# Antibody mutations against an NTF2 fold immunity protein

The target was an NTF2 fold immunity protein from Bacteroidota, with residues written here without a prefix: MSKKETLVNPNPEIDGYISNAETAIKIAEAVWLPIYGEGIYNKKPFKAELKDSIWVVEGTVSPDKLGGAPYLRIQKKDGKILEVTHFQ

The starting antibody Fv, numbered sequentially along its heavy (H:) and light (L:) chains, was: VH: QVQLVESGGGVVQPGRSLRLSCAASGFTLSKYDMHWVRQAPGKGLEWVAIISLRRGRKYYADSVKGRFTISRDNSKNTLHLQMNSLRAEDTAIYYCARLTPTIRFDGVRYDDPVWGQGTTVTVSS VL: QSVLTQPPSVSEAPRQRVTISCSGSSSDFRNYNFNWYQQFPGKAPKLLIYYNKYRASGVSDRFSGSKSGTSASLAISGLQSEDEAYYYCAASSLDSPEIVFGGGTKLTVL

Modelled complex:
């Protein structure tokens, strides 16, 4: 363990609380589950894309399966959930 | 102001065709799943068709499969229903609608469903 | 074949409470979310309840929804003459593009 790491310690307030796609996906699952039920896990993989400091998280619609996928937008900086819906 | 306005209804003989149109204003049609729902005189609501936002996947009620085609024109922000081989049982008011709820995180609202006023199709000899 | 069954009509006195049932025909409805619509003659439907229990924007708290298994219920308390309308349940899920509508219930306030 090195004390020299003080130069590069990231600041969560600068990087945002939702620092990576995996965290955004876990939050989305937690929000979707009480709304849509465990059927969301038929819509894997879940993908997150960062656009203008907003994580856009959605499930996958298979070409040969009926149904749609859940969708969520969340701010990277503070975790504010902007939108929850689904698409076919 | 979000609005849907249907047109193209009329009186036609069985076996003929009609094309319904639905003009959207205040929102972009291609960003939403869009539906047609019909209601026969004195009867309940019946789902007819959907066109999905992403790949434009199209699905139909069994009662209209093979006869009806849903489509959209993104440049004109309009939804269409081509109705072929019309039957007396297709007589109804036809609504276009945006029905998927969206919860916005301003805490109190989601995008409300949007229904048009409907356009009447009468199929009679 | 997926069917939602509603009573054709219900009636109750003003200021009382009425419940409108919506029964799913198969176990698949266990994974469905239910919406409720109000419709006056000559008008398009108006959303009252979505995702089983949430009130749509501007809907009075006299309206409430619930789901149990494959069935849903709409309750209306403090009945007013203005509540006379047709009420439709509708069900959907992530696994189907279809919306299933119930046959509708005419509410009369006596």
């Amino acid at each position: 363990m090195s004390k020299k790491e003080t130069l590069v310690n990231p600041n969560p307030e600068i990087d945002g609380y939702i620092s990576n796609a995996e965290t955004a996906i876990k939050i989305a699952e937690a929000v979707w589950l009480p709304i849509y039920g465990e059927g969301i896990y038929n819509k894997k993989p879940f993908k997150a894309e960062l656009k203008d400091s907003i994580w856009v998280v959605e499930g996958t619609v298979s070409p040969d399966k009926l149904g749609g996928a859940p969708y969520l937008r969340i701010q990277k900086k503070d975790g504010k959930i902007l939108e929850v819906t689904h698409f076919q | 102001q979000v609005q849907l306005v249907e047109s193209g209804g009329g009186v036609v003989q069985p076996g003929r065709s009609l094309r319904l149109s639905c003009a959207a204003s205040g929102f972009t049609l291609s960003k939403y799943d869009m539906h047609w729902v019909r209601q026969a005189p004195g009867k309940g609501l019946e789902w007819v068709a959907i066109i999905s936002l992403r790949r434009g996947r199209k699905y139909y009620a069994d009662s209209v499969k093979g006869r009806f085609t849903i489509s959209r024109d993104n440049s004109k922000n309009t939804l269409h229903l081509q109705m072929n081989s019309l039957r007396a049982e297709d007589t109804a008011i036809y609504y276009c609608a945006r029905l998927t709820p969206t919860i916005r995180f301003d805490g109190v609202r989601y995008d409300d469903p949007v229904w048009g006023q409907g356009t009447t199709v009468t199929v009679s000899s | 074949q997926s069917v939602l069954t509603q009573p054709p009509s219900v009636s109750e006195a003003p200021r009382q409470r009425v419940t409108i049932s919506c029964s799913g025909s198969s176990s698949d409805f266990r994974n469905y979310n239910f919406n409720w619509y109000q419709q006056f003659p000559g008008k398009a439907p108006k959303l009252l309840i979505y995702y089983n229990k949430y009130r749509a924007s501007g809907v009075s708290d006299r309206f409430s929804g619930s789901k149990s298994g494959t069935s849903a219920s709409l309750a209306i308390s403090g009945l007013q003459s203005e509540d006379e309308a047709y009420y439709y349940c509708a069900a959907s899920s992530l696994d189907s593009p279809e919306i299933v509508f119930g046959g509708g219930t005419k509410l009369t306030v006596l």

Every structure and effect described below came from computational prediction of the interface, not from experiment.

## L:Leu94Asn

The first candidate, L:Leu94Asn, had a strongly negative predicted effect and was dropped. In CDR-L3, the leucine had nestled among Tyr36, Ile40, Ala69 and His86 while its backbone hydrogen-bonded to Lys43 and Gly68. With asparagine, the complex could not be modelled reliably. A polar amide was probably a poor match for this largely hydrophobic pocket.

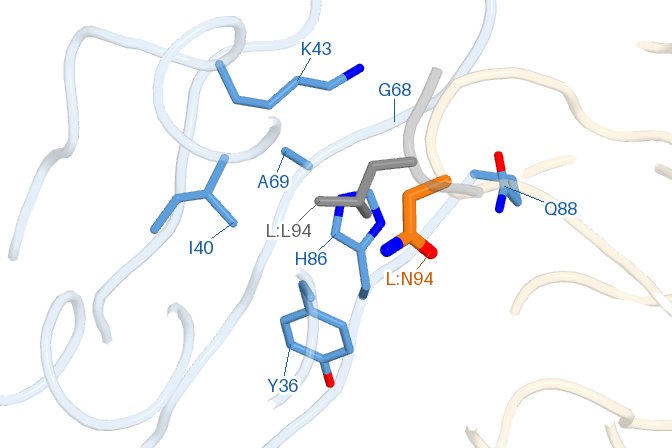
L:Leu94Asn near Tyr36, Ile40 and His86, with the old side chain gray, the new one orange and target residues blue. Each close-up shows one of several predicted models, with close polar atoms joined by dashes; the text follows the consensus of the predictions, so the two can differ.

## H:Thr102Met + L:Leu94Val

For H:Thr102Met + L:Leu94Val, the predicted effect was also strongly negative, with no dependable binding mode. Methionine removed the CDR-H3 hydroxyl that had bonded to Thr85, while valine shortened the pocket side chain. Either could have been responsible, and the starting design stayed.

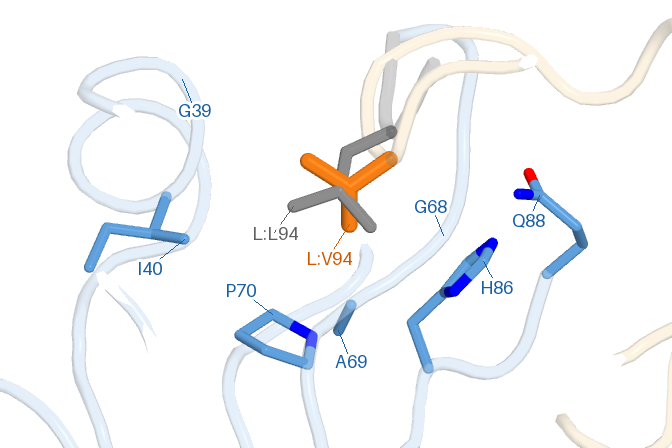
L:Leu94Val with Ile40, Ala69, Pro70 and His86.

## H:Leu53Pro

H:Leu53Pro had a positive predicted effect and became the best design so far. Proline, like leucine, lay against Phe87. Its CDR-H2 neighbour H:Arg54 gained packing with Glu58 and Phe87, and the L:Ser93 backbone gained a hydrogen bond to Gln88, although L:Tyr51 lost contacts with Tyr36 and His86. The benefit may have come from a small repositioning of the loops.

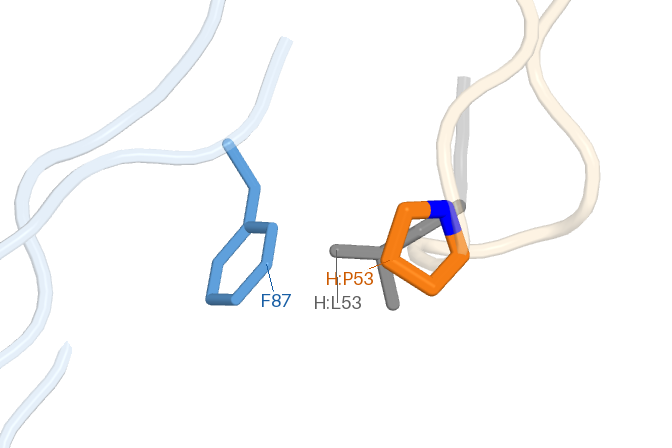
H:Leu53Pro beside Phe87.

## H:Arg54Trp + L:Asn33Ser

The predicted effect of H:Arg54Trp + L:Asn33Ser was negative, so neither was kept. Tryptophan spread across Glu58, Thr60, Val61, Gly68, Ala69 and Phe87 but gave up the salt bridge to Glu58. In CDR-L1, serine only grazed Ile35, whose backbone the asparagine had hydrogen-bonded. The broader contact apparently did not repay these losses.

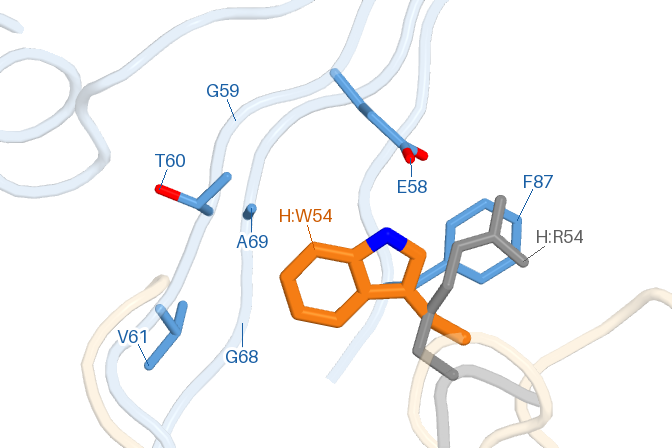
H:Arg54Trp with Glu58, Thr60, Val61 and Phe87.

## H:Pro113Val

H:Pro113Val was predicted to be essentially neutral and was not adopted. Neither side chain at this CDR-H3 position made lasting contact with the target. Elsewhere, H:Arg54 shifted its packing toward Val61 and Gln88, and H:Thr102 lost its hydrogen bond to Thr85, with little net consequence.

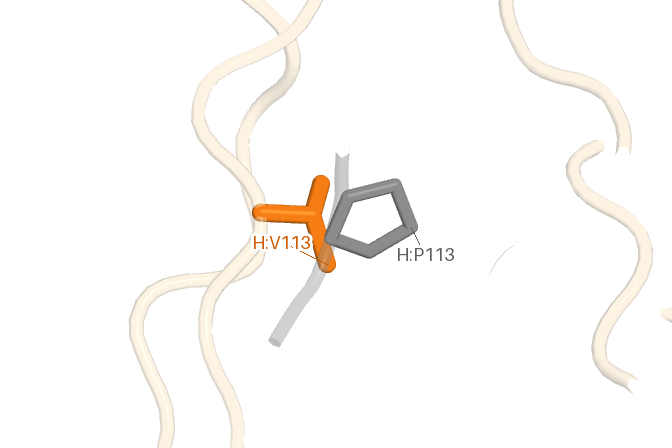
H:Pro113Val, with no target residue close enough to be drawn.

## H:Asp33Pro + L:Ser93Arg

Combining H:Asp33Pro + L:Ser93Arg produced a large negative predicted effect and left the placement of the antibody uncertain. The CDR-H1 aspartate had touched Phe87 and Gln88 and bonded to the Gln88 backbone, while L:Ser93 also reached Gln88. Losing the carboxylate or crowding that spot with arginine could each explain the result. Both were discarded.

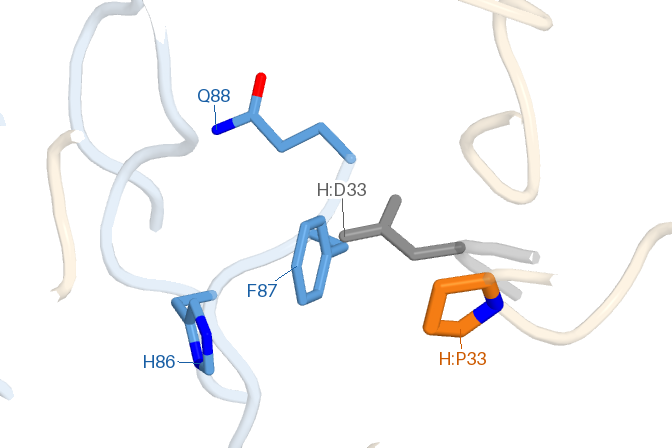
H:Asp33Pro with His86, Phe87 and Gln88.

## H:Arg54Asp + L:Leu94Tyr

H:Arg54Asp + L:Leu94Tyr was rejected with a strongly negative predicted effect. No trustworthy complex emerged, but the chemistry suggested two problems: aspartate put a negative charge where arginine had paired with Glu58, and tyrosine may have been too large for the space beside Tyr36 and His86.

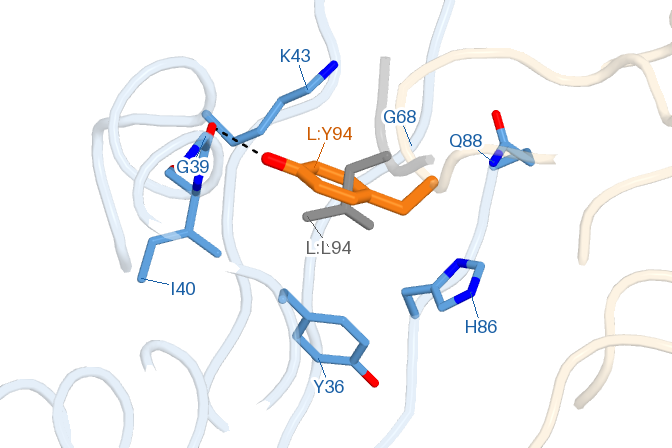
L:Leu94Tyr with Tyr36, Ile40, Lys43 and His86.

## L:Asp95Ile

On its own, L:Asp95Ile had a large negative predicted effect and was set aside. The CDR-L3 aspartate had formed a salt bridge with Lys43, which isoleucine could not replace, and the model no longer settled on a clear arrangement. The charge pair may have helped position the loop carrying L:Leu94.

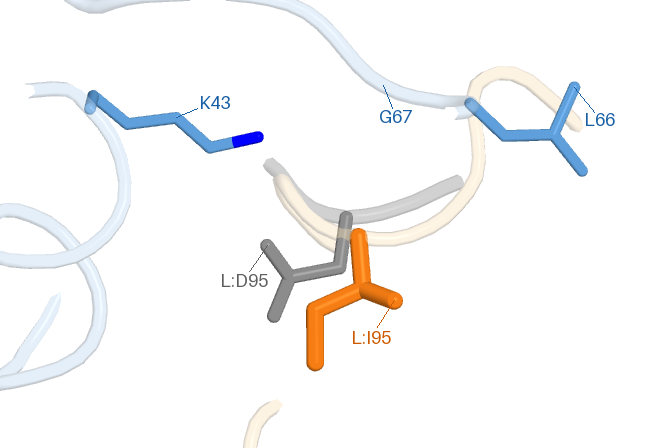
L:Asp95Ile laid onto the earlier design's pose, near Lys43, Leu66 and Gly67.

## L:Ser93Gly + L:Leu94Thr

The predicted effect was again strongly negative for L:Ser93Gly + L:Leu94Thr, and the pair was dropped. Glycine preserved the backbone bond to Gln88. Threonine still met Tyr36 and His86 but lost the backbone pairing with Gly68, and heavy-chain contacts with His86, Phe87 and Gln88 thinned. A smaller pocket residue, a more flexible loop, or both may have loosened the fit.

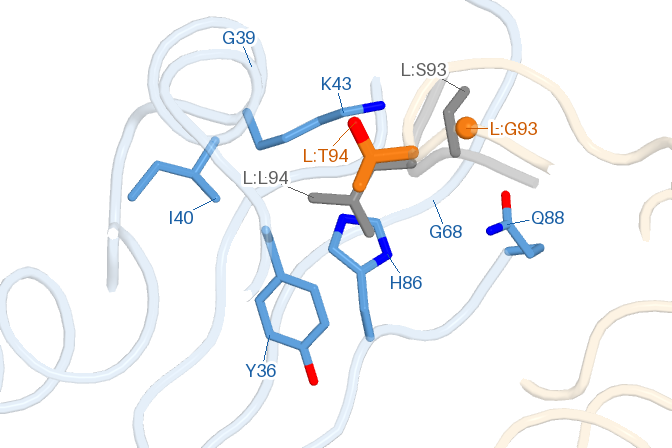
L:Ser93Gly + L:Leu94Thr with Tyr36, Gly68, His86 and Gln88.

## L:Asn33Val + L:Leu94Met

With L:Asn33Val + L:Leu94Met the predicted effect was negative, and the best design so far stood. Methionine filled the pocket broadly, reaching Ile40, Ala69 and Pro70, and kept the Gly68 pairing, though the backbone bond to Lys43 gave way to one with Gln88. Valine lost the Ile35 hydrogen bond and found no stable replacement. This was milder than the earlier L:Leu94 candidates, perhaps because methionine most resembles leucine.

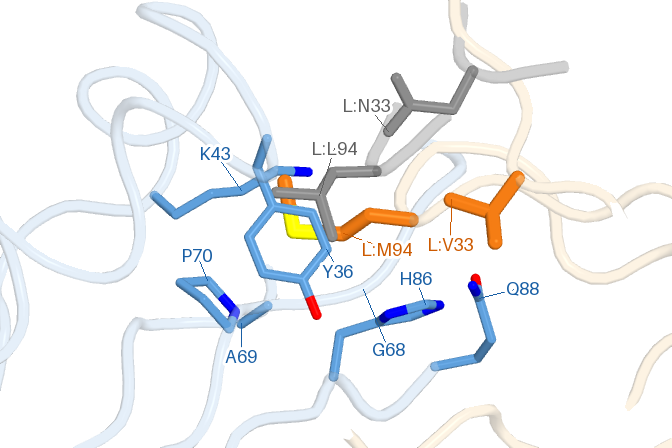
L:Asn33Val + L:Leu94Met with Tyr36, Ala69, Pro70 and His86.

## H:Arg57Ser + H:Thr102Tyr

A strongly negative predicted effect ruled out H:Arg57Ser + H:Thr102Tyr. The CDR-H2 arginine had hydrogen-bonded to the backbone of Lys65 and Gly67, whereas serine merely brushed Gln88. Tyrosine bonded to Glu83 in place of Thr85, and H:Arg104 lost its salt bridge to Glu83. Two arginine anchors thus disappeared together, which plausibly accounted for the loss.

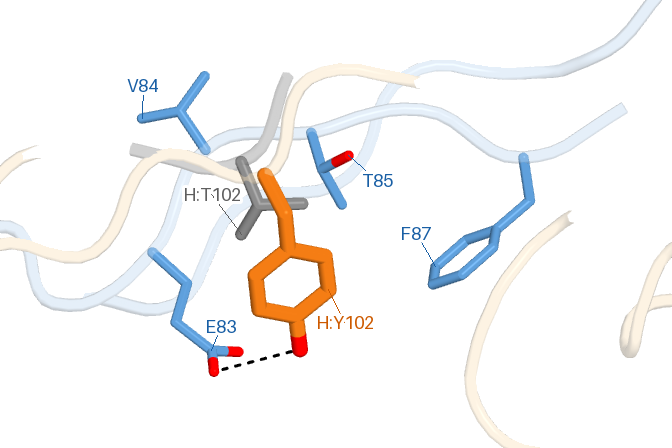
H:Thr102Tyr with Glu83, Val84, Thr85 and Phe87.

## L:Leu94His + L:Ser96Arg

L:Leu94His + L:Ser96Arg likewise had a large negative predicted effect and was not kept. Histidine brought a polar ring to the leucine's site, and arginine added bulk where the serine backbone had bonded to Gln88. Without a credible model of the complex, neither could be singled out.

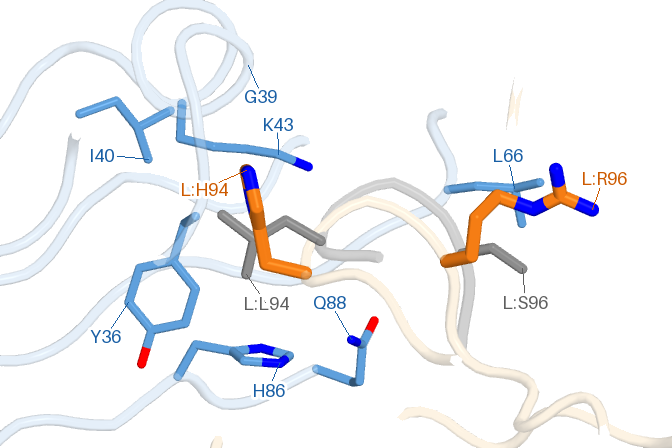
L:Leu94His + L:Ser96Arg with Tyr36, Lys43, Leu66 and Gln88.

## H:Asp33Leu + H:Ile103Lys

For H:Asp33Leu + H:Ile103Lys, the predicted effect was strongly negative, the docking was unresolved, and both were abandoned. Leucine could not reproduce the aspartate's hydrogen bond to Gln88. Lysine introduced a charge where CDR-H3 had paired backbone to backbone with Val84, possibly disturbing that strand-like contact.

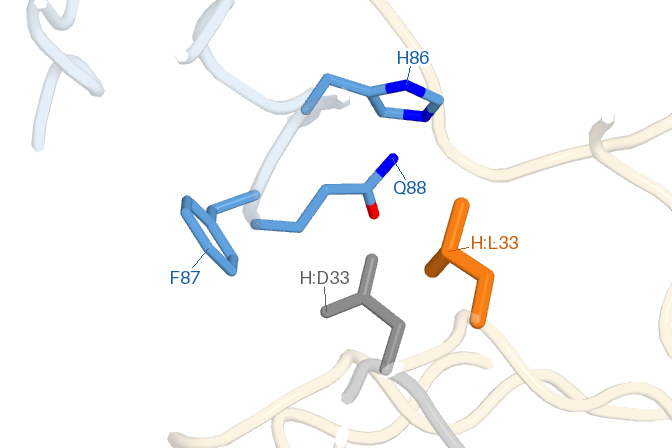
H:Asp33Leu with His86, Phe87 and Gln88.

## H:Phe105Gly + H:Pro113Val

The predicted effect of H:Phe105Gly + H:Pro113Val was positive, and both joined H:Leu53Pro in the best design so far. Phenylalanine had rested on Ile81 and Leu82, with a backbone bond to Leu82; glycine hardly reached Ile81, and valine stayed clear of the target. Meanwhile H:Arg104 was no longer close to the like-charged Arg73, and L:Leu94 regained contact with Ile40.

Since H:Pro113Val alone had been neutral, the glycine was the likelier contributor, perhaps by letting CDR-H3 relax, although the two may have cooperated.

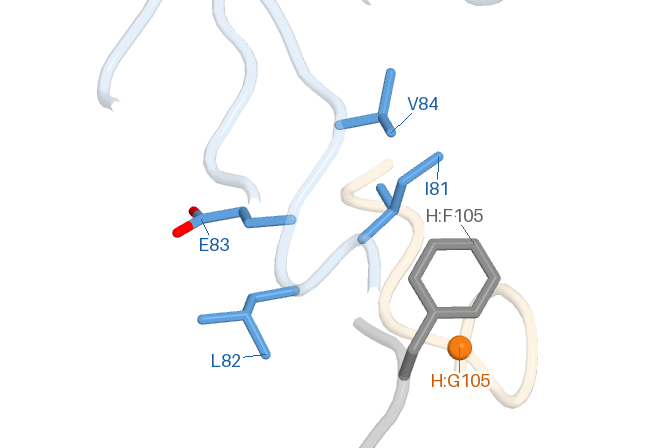
H:Phe105Gly with Ile81, Leu82, Glu83 and Val84.

## L:Asn33Ile + L:Asp95Ser

L:Asn33Ile + L:Asp95Ser had a negative predicted effect and was passed over. Isoleucine exchanged the Ile35 hydrogen bond for packing against Tyr36. Serine gave up the Lys43 salt bridge and only skimmed Leu66 and Gly67. Given the earlier L:Asp95Ile result, removal of the aspartate was the more likely cause.

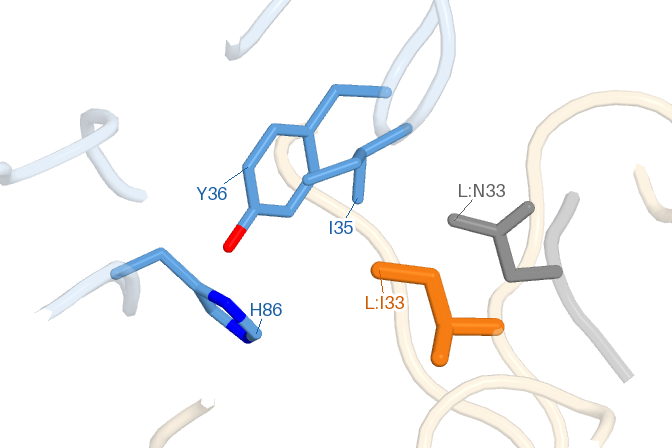
L:Asn33Ile with Ile35, Tyr36 and His86.

## H:Pro53Leu + L:Asn33Ile

H:Pro53Leu + L:Asn33Ile gave a positive predicted effect and became the best design so far. The restored leucine kept the Phe87 contact, and isoleucine now lay against both Ile35 and Tyr36, a natural match for that hydrophobic helix surface. L:Tyr51 recovered packing with Tyr36 and His86, and H:Ile103 added packing with Val84. The two mutations' shares could not be separated, but proline at H:53 was evidently dispensable.

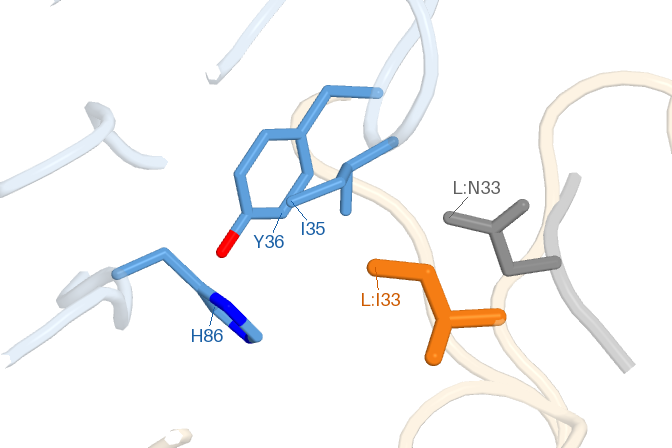
L:Asn33Ile with Ile35, Tyr36 and His86.

## H:Asp33Leu + H:Ser52Lys

The candidate H:Asp33Leu + H:Ser52Lys was discarded, its predicted effect strongly negative. Leucine still touched Phe87 but let go of Gln88. Lysine, replacing a CDR-H2 serine that had sat against Gln88, added bonds to the Gly67 and Gln88 backbones. However, H:Ile50 lost Gln88, H:Arg57 lost Lys65, and L:Ile33 lost Ile35, suggesting that the new bonds came at the expense of the surrounding fit.

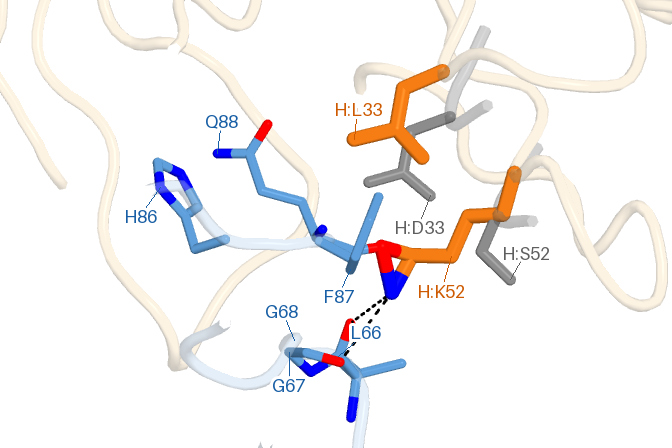
H:Asp33Leu + H:Ser52Lys with Gly67, Phe87 and Gln88.

## H:Thr102Ala + L:Ile33Val

H:Thr102Ala + L:Ile33Val was roughly neutral in predicted effect and was not carried forward. Alanine kept contact with Thr85 but not Glu83, valine still covered Ile35 and Tyr36, and H:Arg104 moved back near Arg73. Both positions seemed to tolerate trimming in this background.

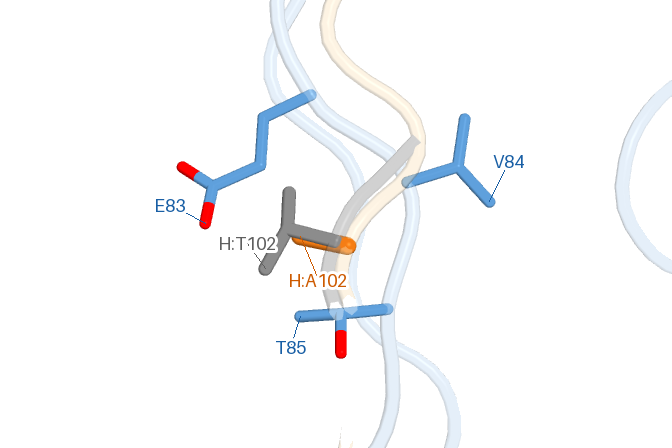
H:Thr102Ala with Glu83, Val84 and Thr85.

## The final design and what the target wants

The best design overall carried H:Phe105Gly + H:Pro113Val + L:Asn33Ile, with H:Leu53 restored. Its interface was confidently modelled, and the predicted effect relative to the start was strongly positive.

Its sequence was: VH: QVQLVESGGGVVQPGRSLRLSCAASGFTLSKYDMHWVRQAPGKGLEWVAIISLRRGRKYYADSVKGRFTISRDNSKNTLHLQMNSLRAEDTAIYYCARLTPTIRGDGVRYDDVVWGQGTTVTVSS VL: QSVLTQPPSVSEAPRQRVTISCSGSSSDFRNYIFNWYQQFPGKAPKLLIYYNKYRASGVSDRFSGSKSGTSASLAISGLQSEDEAYYYCAASSLDSPEIVFGGGTKLTVL

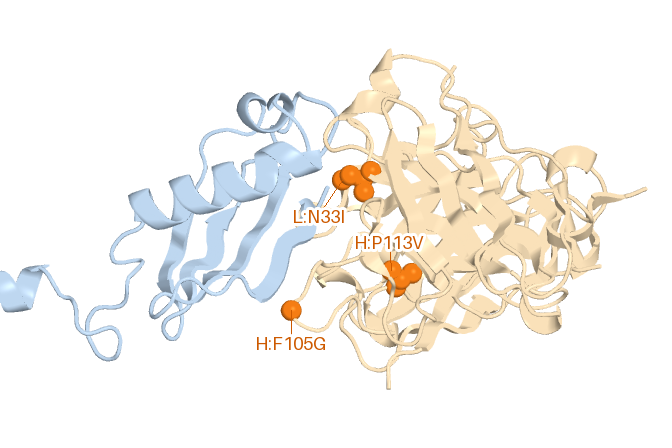
The whole final complex, with the target pale blue, the binder pale orange and side chains that differ from the start as orange spheres.

The predictions favored leucine at L:94, in the pocket formed by Tyr36, Ile40, Ala69, Pro70 and His86. Every candidate that replaced it fared worse, although only asparagine was tested alone. Nearby, Ile35 and Tyr36 suited L:Tyr51 and a branched hydrophobic residue at L:33, with isoleucine and valine comparable in the final background.

Along the target's last strand, the predictions favored backbone hydrogen bonds from H:Pro101 and H:Ile103, a small residue at H:102, and glycine over phenylalanine at H:105 when paired with H:Val113. Around Phe87 and Gln88, they favored H:Asp33 and small serines at H:52, L:93 and L:96, though the evidence came from paired mutations.

The preferred designs also retained H:Arg54 facing Glu58, H:Arg104 facing Glu83, and H:Arg57 bonding to the Lys65 and Gly67 backbone. L:Asp95 appeared worth keeping too, even though its Lys43 salt bridge was absent from the final model. The changes to avoid, by these predictions, were polar or aromatic residues in the leucine pocket, long basic side chains crowding Gln88, and trading established charge pairs for extra surface contact.